# Side-chain swaps in a minibinder against a DUF3024 protein

The target is a DUF3024 domain-containing protein from Streptosporangiales, possibly a single domain of it.

Target sequence: MSVRTRAYCERGDSVEDPTSEDLGRLVSGLTRGNRFVIVERLDAANSEYYMQAYLRDDGAYWLEYRNGGADAHFQTTCLTPQVLKRVFTMWRYSMPGWLDWFVWQPWPHDPDARDTEV

Starting binder sequence: MSEDMKRAFKLAEEMVKEIIKDYNKREFDFSDLYKKYNFKLRSVRRSRPPESGEFYAKAHVLNEKGEEFSILVKVKKLGKGKYTYSIRVSQ

Predicted structure:
């Protein structure tokens, strides 16, 4: 078996080697009760290659990708499901150009800004 | 509940304990826990959505027979020393 990628959501729906239509369906299924969708590369030597989206309370998305380890993990905001579907498809098929669509920040976003206990 | 499900829940509980112990840690490495409970890691993902105050980790692990279990832990800090969490294990 040579499954190279897998996509799934918080609820547990999953698809091996997803098509663009599969990714679109998973993104469209995001709700407050099904908050995230992930596409991962299974043929890498480890679990360090994935893209994921998290539905925000305001209806936009936190978009993240990890490309080999903690020092290559970035996040940004994606405003619409249409752009989200497109970037997931481009990442899935290793297409270039999507990096320029966003302003990326290192992951994790600084959690201490929300909780400064001394 | 099967024995494998019970082991996976115990693994998840220890993951939550490690997260709470050092909540602001950049990276959590659960390798010793997977080994302790006799699971092989297939994949693991983590996220910390900025405004939510939530950390989650989703791990897919394999038992001795190659059967896959999904473990989702979520931890949210409610205030100084106060946390809520949830665990979901599925096959």
């Amino acid at each position: 078996m040579s499954v190279r990628t897998r996509a799934y959501c918080e609820r547990g729906d999953s698809v091996e080697d997803p098509t663009s239509e599969d990714l679109g369906r998973l993104v469209s299924g995001l709700t407050r009760g099904n908050r995230f969708v992930i596409v991962e590369r299974l043929d890498a030597a480890n679990s360090e290659y994935y893209m994921q989206a998290y539905l925000r309370d305001d209806g936009a998305y936190w978009l993240e990708y990890r490309n080999g380890g903690a020092d290559a993990h970035f996040q940004t905001t994606c405003l619409t499901p249409q752009v989200l579907k497109r970037v997931f498809t481009m990442w899935r098929y290793s297409m270039p150009g999507w990096l320029d669509w966003f302003v990326w920040q290192p992951w994790p976003h600084d959690p201490d800004a929300r909780d400064t206990e001394v | 509940m099967s024995e494998d499900m019970k082991r996976a829940f115990k693994l998840a509980e220890e993951m939550v304990k490690e997260i709470i112990k050092d909540y602001n840690k950049r990276e959590f490495d659960f390798s010793d826990l997977y080994k302790k409970y006799n699971f092989k890691l297939r994949s693991v993902r983590r996220s910390r959505p900025p405004e939510s105050g939530e950390f989650y980790a989703k791990a897919h692990v394999l038992n001795e027979k190659g059967e896959e279990f999904s473990i989702l832990v979520k931890v949210k800090k409610l205030g100084k020393g106060k946390y809520t969490y949830s665990i979901r294990v599925s096959q």

Every structure and every effect on binding described here is a computational prediction, not a measurement.

## Trial 1: Ser47His + Glu68Tyr

In the starting binder, Ser47 on the first strand hydrogen-bonds to target Glu64, and Glu68 on the third forms a salt bridge with target Arg6. Swapping them for histidine and tyrosine is expected to reduce affinity sharply. No reliable binding pose emerges. Losing the charge pair with Arg6 may contribute, but the two swaps cannot be separated.

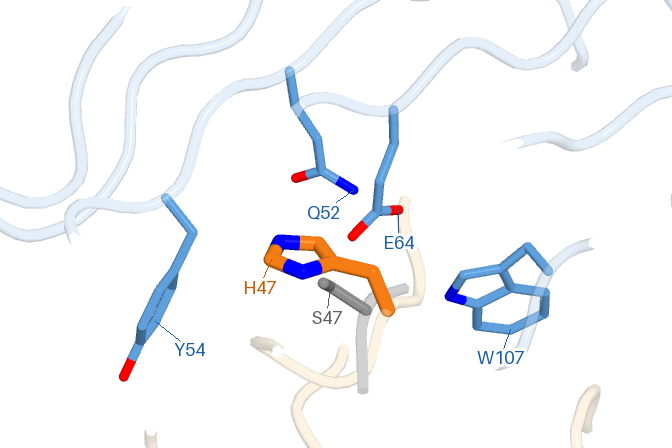
Ser47His overlaid on the earlier pose, with the old side chain gray, the new one orange, and target Gln52, Tyr54, Glu64 and Trp107 blue. Dashes in these pictures mark polar contacts in a single prediction; the text counts only contacts that most of the models share.

## Trial 2: Arg46His + Leu72Ala

Binder Arg46, on the first strand, pairs with target Glu48, rests against Trp107, makes a backbone hydrogen bond to Gln52 and lies near the like-charged Arg66. The binder's third-strand Leu72 touches target Phe36. Computed binding goes down steeply, and the binder cannot be placed with confidence. Alanine may be too short to cover Phe36, though its effect is not isolated.

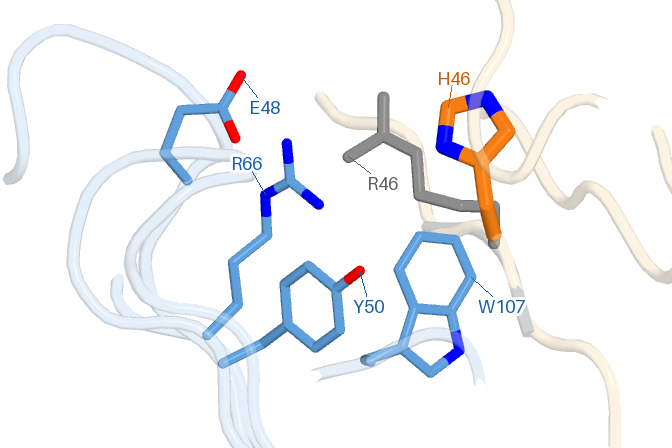
Arg46His overlaid on the earlier pose, beside target Glu48, Tyr50, Arg66 and Trp107.

## Trial 3: Pro49Asp

Pro49 ends the binder's first strand and lies against target Tyr54. Aspartate here gives a large predicted loss, with no dependable pose. In this sequence, trading a rigid nonpolar ring for a charge may cost packing or local shape.

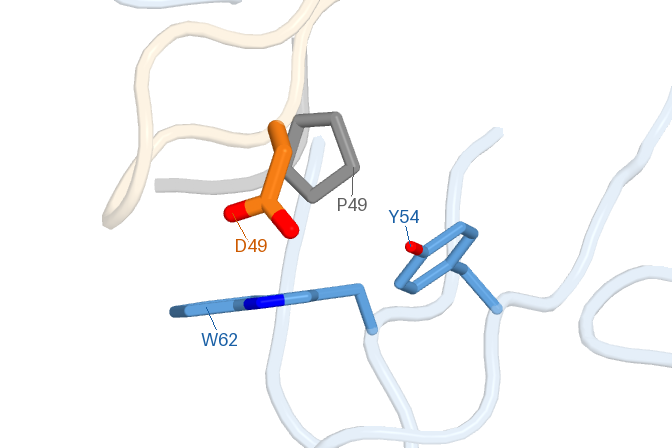
Pro49Asp with target Tyr54 and Trp62.

## Trial 4: Asn24Asp + Pro49Asp

The same proline swap is joined by one at binder Asn24, a loop residue with no consistent target contact. The pair is disfavored by the calculation, and the pose is again uncertain. The drop from the starting design is smaller than with Pro49Asp alone, which the contacts do not explain.

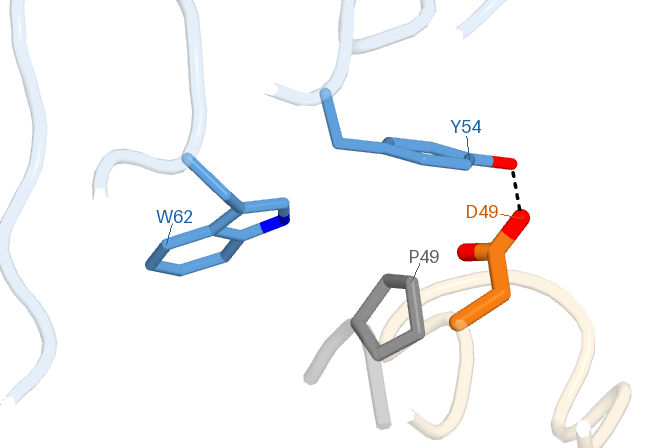
Pro49Asp in the double variant, near target Tyr54 and Trp62.

## Trial 5: Glu51Lys + Lys80Tyr

Two binder loop residues change: Glu51, which hydrogen-bonds to target Trp62, and Lys80, which touches target Glu117. The result is computed to be strongly unfavorable. Reversing one charge and removing another could upset these loop contacts, but there is no trustworthy pose to confirm it.

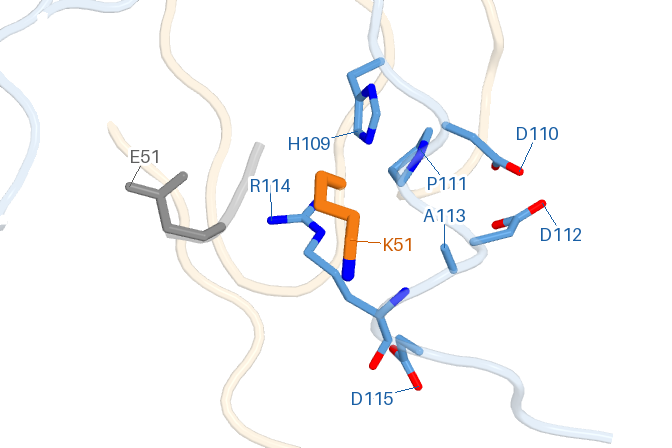
Glu51Lys overlaid on the earlier pose, with the target stretch from His109 to Asp115.

## Trial 6: Glu27Asp + Arg46Val

Glu27, in a binder loop, forms a salt bridge with target Arg66 and touches Ala70. It is shortened, while valine replaces binder Arg46, the partner of target Glu48. Together the swaps are expected to reduce affinity. The binder's placement is unresolved; one possibility is that aspartate, a carbon shorter, fits the loop's site less well.

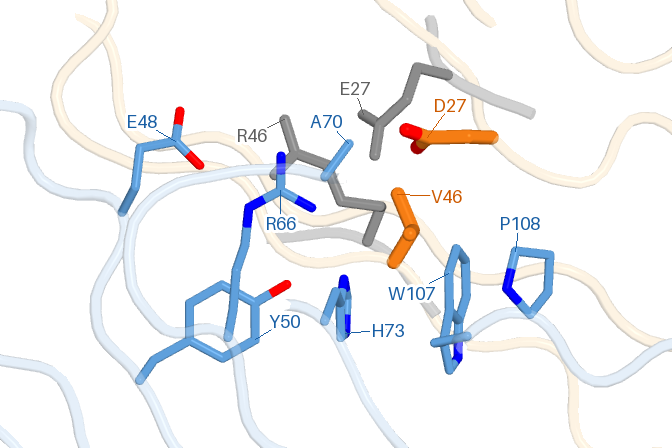
Arg46Val and Glu27Asp among target Glu48, Tyr50, Arg66, Ala70 and Trp107.

## Trial 7: Glu27Tyr

Binder Glu27 now changes alone, exchanging the acid that faces target Arg66 for an aromatic ring. The predicted loss is large, and no convincing complex forms. Tyrosine is bulky and cannot make the salt bridge, suggesting that glutamate's charge, shape or both matter.

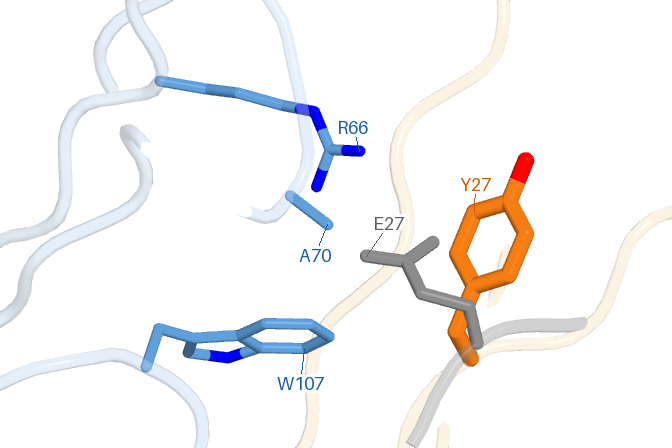
Glu27Tyr overlaid on the earlier pose, near target Arg66, Ala70 and Trp107.

## Trial 8: Ser47Ile

Isoleucine replaces binder Ser47, the small polar residue hydrogen-bonded to target Glu64. This swap is expected to enhance affinity greatly, and the variant becomes the working design.

Ile47 nestles against target Phe36 and Tyr54, and binder Arg26 gains contact with target Trp107. The bond to Glu64 disappears, as do hydrogen bonds from binder Ser43 to target Glu40 and from binder Tyr56 to target Gln52. Covering aromatic surface with a branched hydrocarbon probably outweighs these losses, since exposed polar groups can bond to water instead.

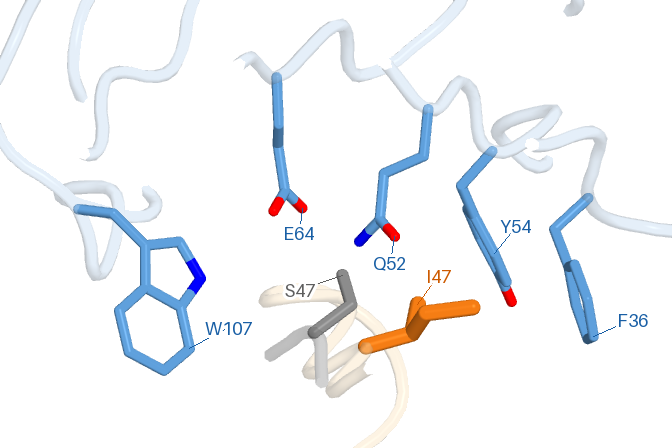
Ser47Ile with target Phe36, Gln52, Tyr54, Glu64 and Trp107.

## Trial 9: Ser43Tyr + Arg45Tyr

On the binder's first strand, Ser43 only grazes target Glu40 and Ser47. Binder Arg45 lies across target Ile38 and Tyr50, pairs with Glu40 and hydrogen-bonds to the backbone of target Ser47. With two tyrosines, computed binding falls far below that of the working design. No pose is reliable, but dismantling the arginine's network is a plausible cause.

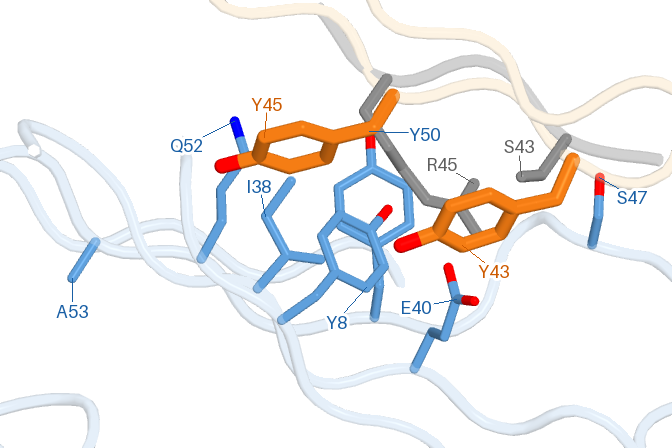
Arg45Tyr and Ser43Tyr overlaid on the earlier pose, near target Tyr8, Ile38, Glu40, Ser47 and Tyr50.

## Trial 10: Ser43Tyr + Leu72Gln

The lightly engaged binder Ser43 again becomes tyrosine, while Leu72, which meets target Phe36, becomes glutamine. The calculation strongly disfavors the pair and leaves the pose in doubt. Crowding at position 43 or a polar amide against the Phe36 ring could be responsible.

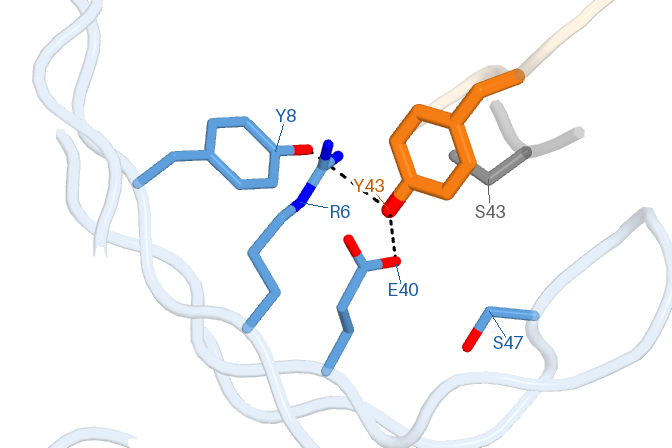
Ser43Tyr with target Arg6, Tyr8, Glu40 and Ser47.

## Trial 11: Ile47Asn + Lys74Asn

Binder Ile47 covers target Phe36 and Tyr54, and Lys74, on the binder's third strand, pairs with target Glu10. Asparagine at both sites brings a large predicted loss. The complex is poorly defined, plausibly because a hydrophobic contact and a salt bridge are removed at once.

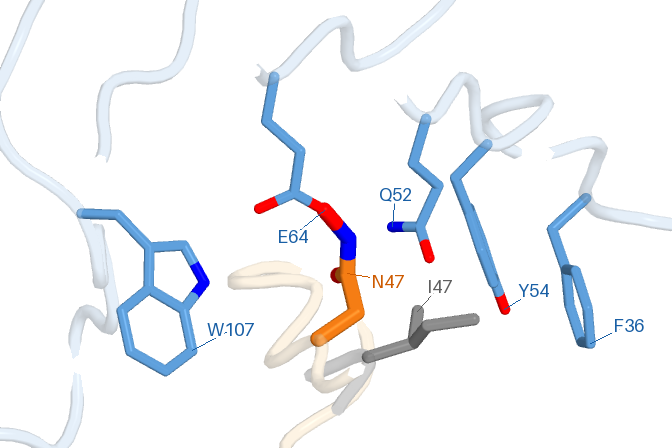
Ile47Asn with target Phe36, Gln52, Tyr54, Glu64 and Trp107.

## Trial 12: Arg88Lys

Arg88, on the binder's fourth strand, hydrogen-bonds to the backbone of target Glu10. Lysine, which has the same charge, is computed to be unfavorable. It bonds to the backbone of target Arg11 instead, the binder shifts, and binder Arg26 loses its bond to the backbone of target Ala70. Arginine's reach and forked tip seem to matter beyond its charge.

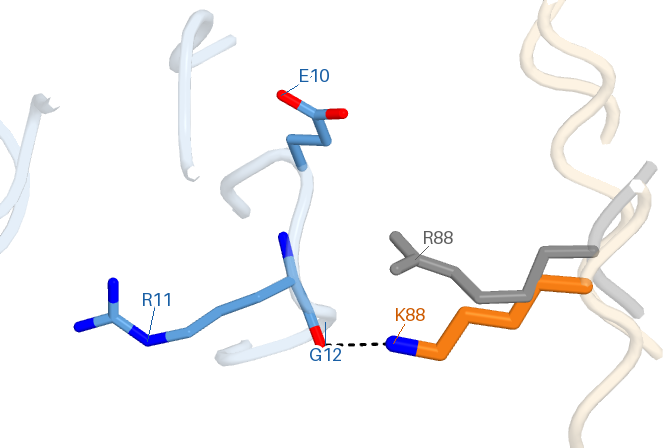
Arg88Lys beside target Glu10, Arg11 and Gly12.

## Trial 13: Glu27Asp + Arg42Glu

In the working design, Glu27 pairs with target Arg66 and leans on Trp107, while the binder's first-strand Arg42 sits near the like-charged target Arg6. The two swaps are expected to reduce affinity substantially.

Asp27 keeps its salt bridge, and Glu42 gains one with Arg6, so tallying charge pairs would mislead here. The shorter Asp27 no longer touches Trp107, which may contribute, but the contacts do not fully explain so large a drop.

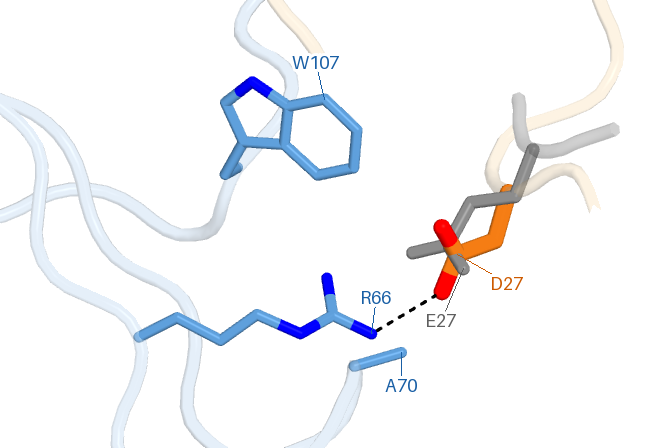
Glu27Asp with target Arg66, Ala70 and Trp107.

## Trial 14: Arg46His + Tyr56Gln

Binder Arg46 still contacts target Glu48, Gln52 and Trp107, close to the positive Arg66. Tyr56, on the binder's second strand, lies against target Phe36 and Tyr54. Computed binding goes up, and both swaps join the working design.

His46 merely brushes Gln52, while Gln56 retains the Phe36 contact. Binder His60 now reaches target Arg6, but binder Arg26 and Glu51 lose hydrogen bonds to the target. With mostly losses, the contacts give no clear explanation. Relief of repulsion from Arg66 is one possibility, although neither swap can be credited alone. That His46 is tolerated here also points toward Leu72Ala as the problem in trial 2, albeit in a different background.

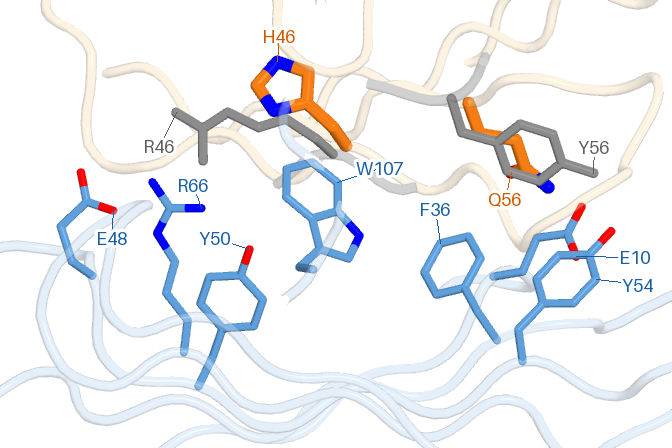
Arg46His and Tyr56Gln among target Phe36, Glu48, Tyr54, Arg66 and Trp107.

## Trial 15: Arg45Ser

Serine replaces binder Arg45, which engages target Ile38, Tyr50, Glu40 and the backbone of target Ser47. A large predicted loss follows. Ser45 hydrogen-bonds to target Tyr8, and the binder moves. New polar contacts appear, including a salt bridge from binder Arg42 to target Glu16, but binder Gln56 and His60 leave target Phe36 and Arg6, respectively. Arg45 thus appears to hold the binder in place through both its long stem and its charged tip.

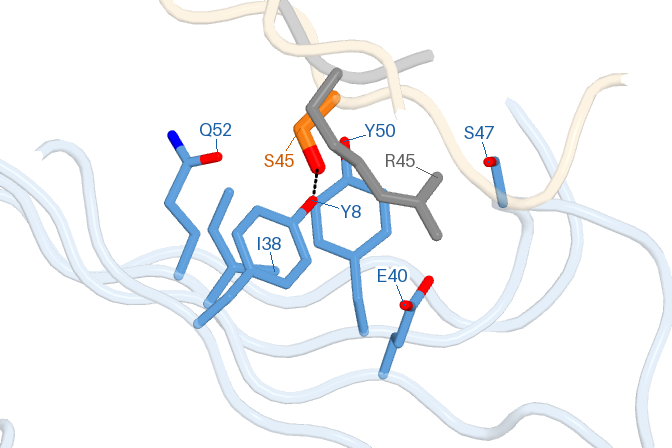
Arg45Ser with target Tyr8, Ile38, Glu40, Ser47, Tyr50 and Gln52.

## Trial 16: Arg45Ser + Glu68Tyr

This trial changes the binder's salt-bridge partners for target Glu40 and Arg6 together. It is heavily disfavored by the calculation, with no credible pose. Arg45Ser alone could account for a large drop, so the share of Glu68Tyr is unknown.

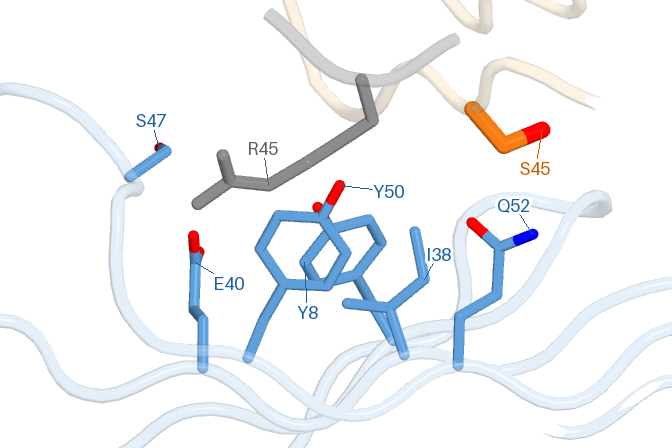
Arg45Ser in the double variant, near target Tyr8, Ile38, Glu40 and Tyr50.

## Trial 17: Glu27Gln + Arg45Glu

Binder Glu27, paired with target Arg66, becomes neutral, and binder Arg45, paired with target Glu40, becomes negative. Computed binding drops sharply, and the binder finds no settled position. Both salt bridges are presumably lost, and Glu45 may also repel Glu40.

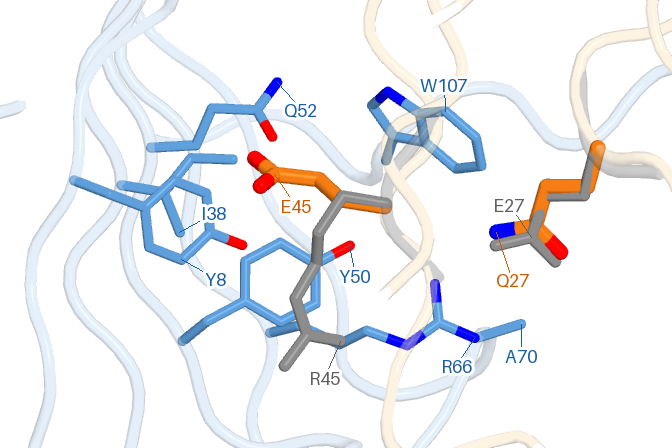
Arg45Glu and Glu27Gln overlaid on the earlier pose, near target Ile38, Tyr50, Arg66 and Trp107.

## Trial 18: Pro49Asp + His60Phe

Binder Pro49 rests on target Tyr54, and His60, on the binder's second strand, lies against target Arg6 and Tyr8. The pair gives a predicted gain and is carried into the working design.

Asp49 stays against Tyr54, hydrogen-bonds to it and forms a salt bridge with target Arg35. Phe60 meets the same residues as histidine, with a larger, less polar ring that may pack better. Binder Arg26, Glu51 and Arg88 add contacts with target Asp110, Asp57 and Arg11, respectively. Pro49Asp is disfavored in trials 3 and 4, so either its value depends on the surrounding swaps or Phe60 outweighs its cost.

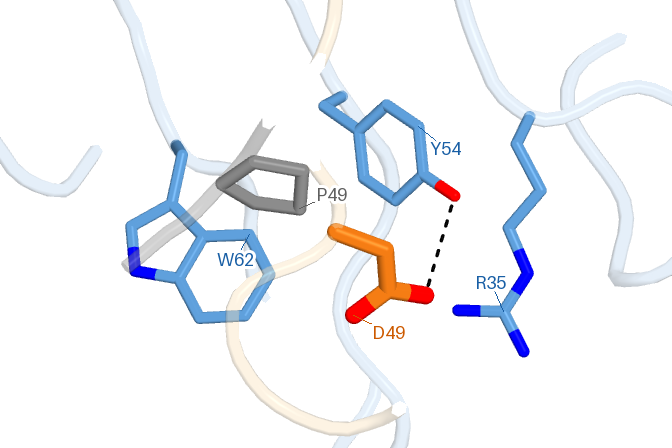
Pro49Asp with target Arg35, Tyr54 and Trp62.

## What the target wants from a binder

The best design, Arg46His + Ser47Ile + Pro49Asp + Tyr56Gln + His60Phe, has a confidently modelled interface and a large predicted gain over the start.

Final binder sequence: MSEDMKRAFKLAEEMVKEIIKDYNKREFDFSDLYKKYNFKLRSVRHIRDPESGEFQAKAFVLNEKGEEFSILVKVKKLGKGKYTYSIRVSQ

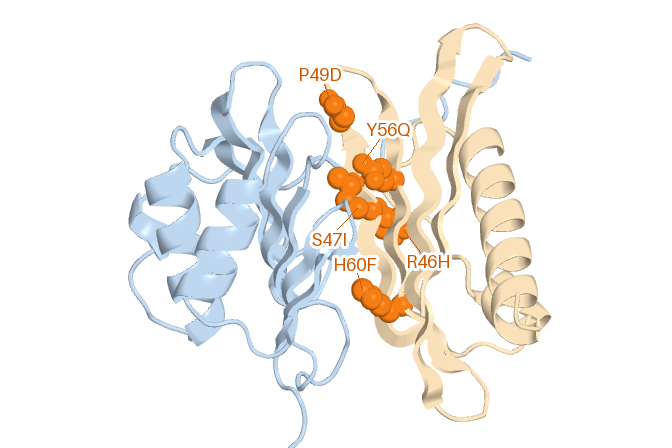
The final complex, with the target pale blue, the binder pale orange and the side chains that differ from the start as orange spheres.

The predictions favor hydrophobic cover for target Phe36 and Tyr54. Isoleucine at binder position 47 has the clearest support, with Leu72 probably helping over Phe36. They also favor three long charged binder residues: Arg45 across target Ile38, Glu40 and Tyr50; Glu27 against target Arg66 and Trp107; and Arg88 at the backbone of target Glu10 and Arg11.

Other preferences rest only on paired swaps. Binder His46 with Gln56, and Asp49 with Phe60, are favored in designs that already carry Ile47. Keeping binder Glu68, Lys74 and Glu51 opposite target Arg6, Glu10 and Trp62, respectively, is also consistent with the predictions.

The calculations disfavor shrinking Arg45, putting tyrosine at 27, substituting lysine at 88 and adding Asp49 alone to the starting binder. They also disfavor the tested combinations that shorten Glu27, enlarge Ser43, put a polar residue at 47 or replace Leu72. An added salt bridge does not by itself promise a predicted gain, and hydrogen bonds can be worth giving up for better nonpolar packing.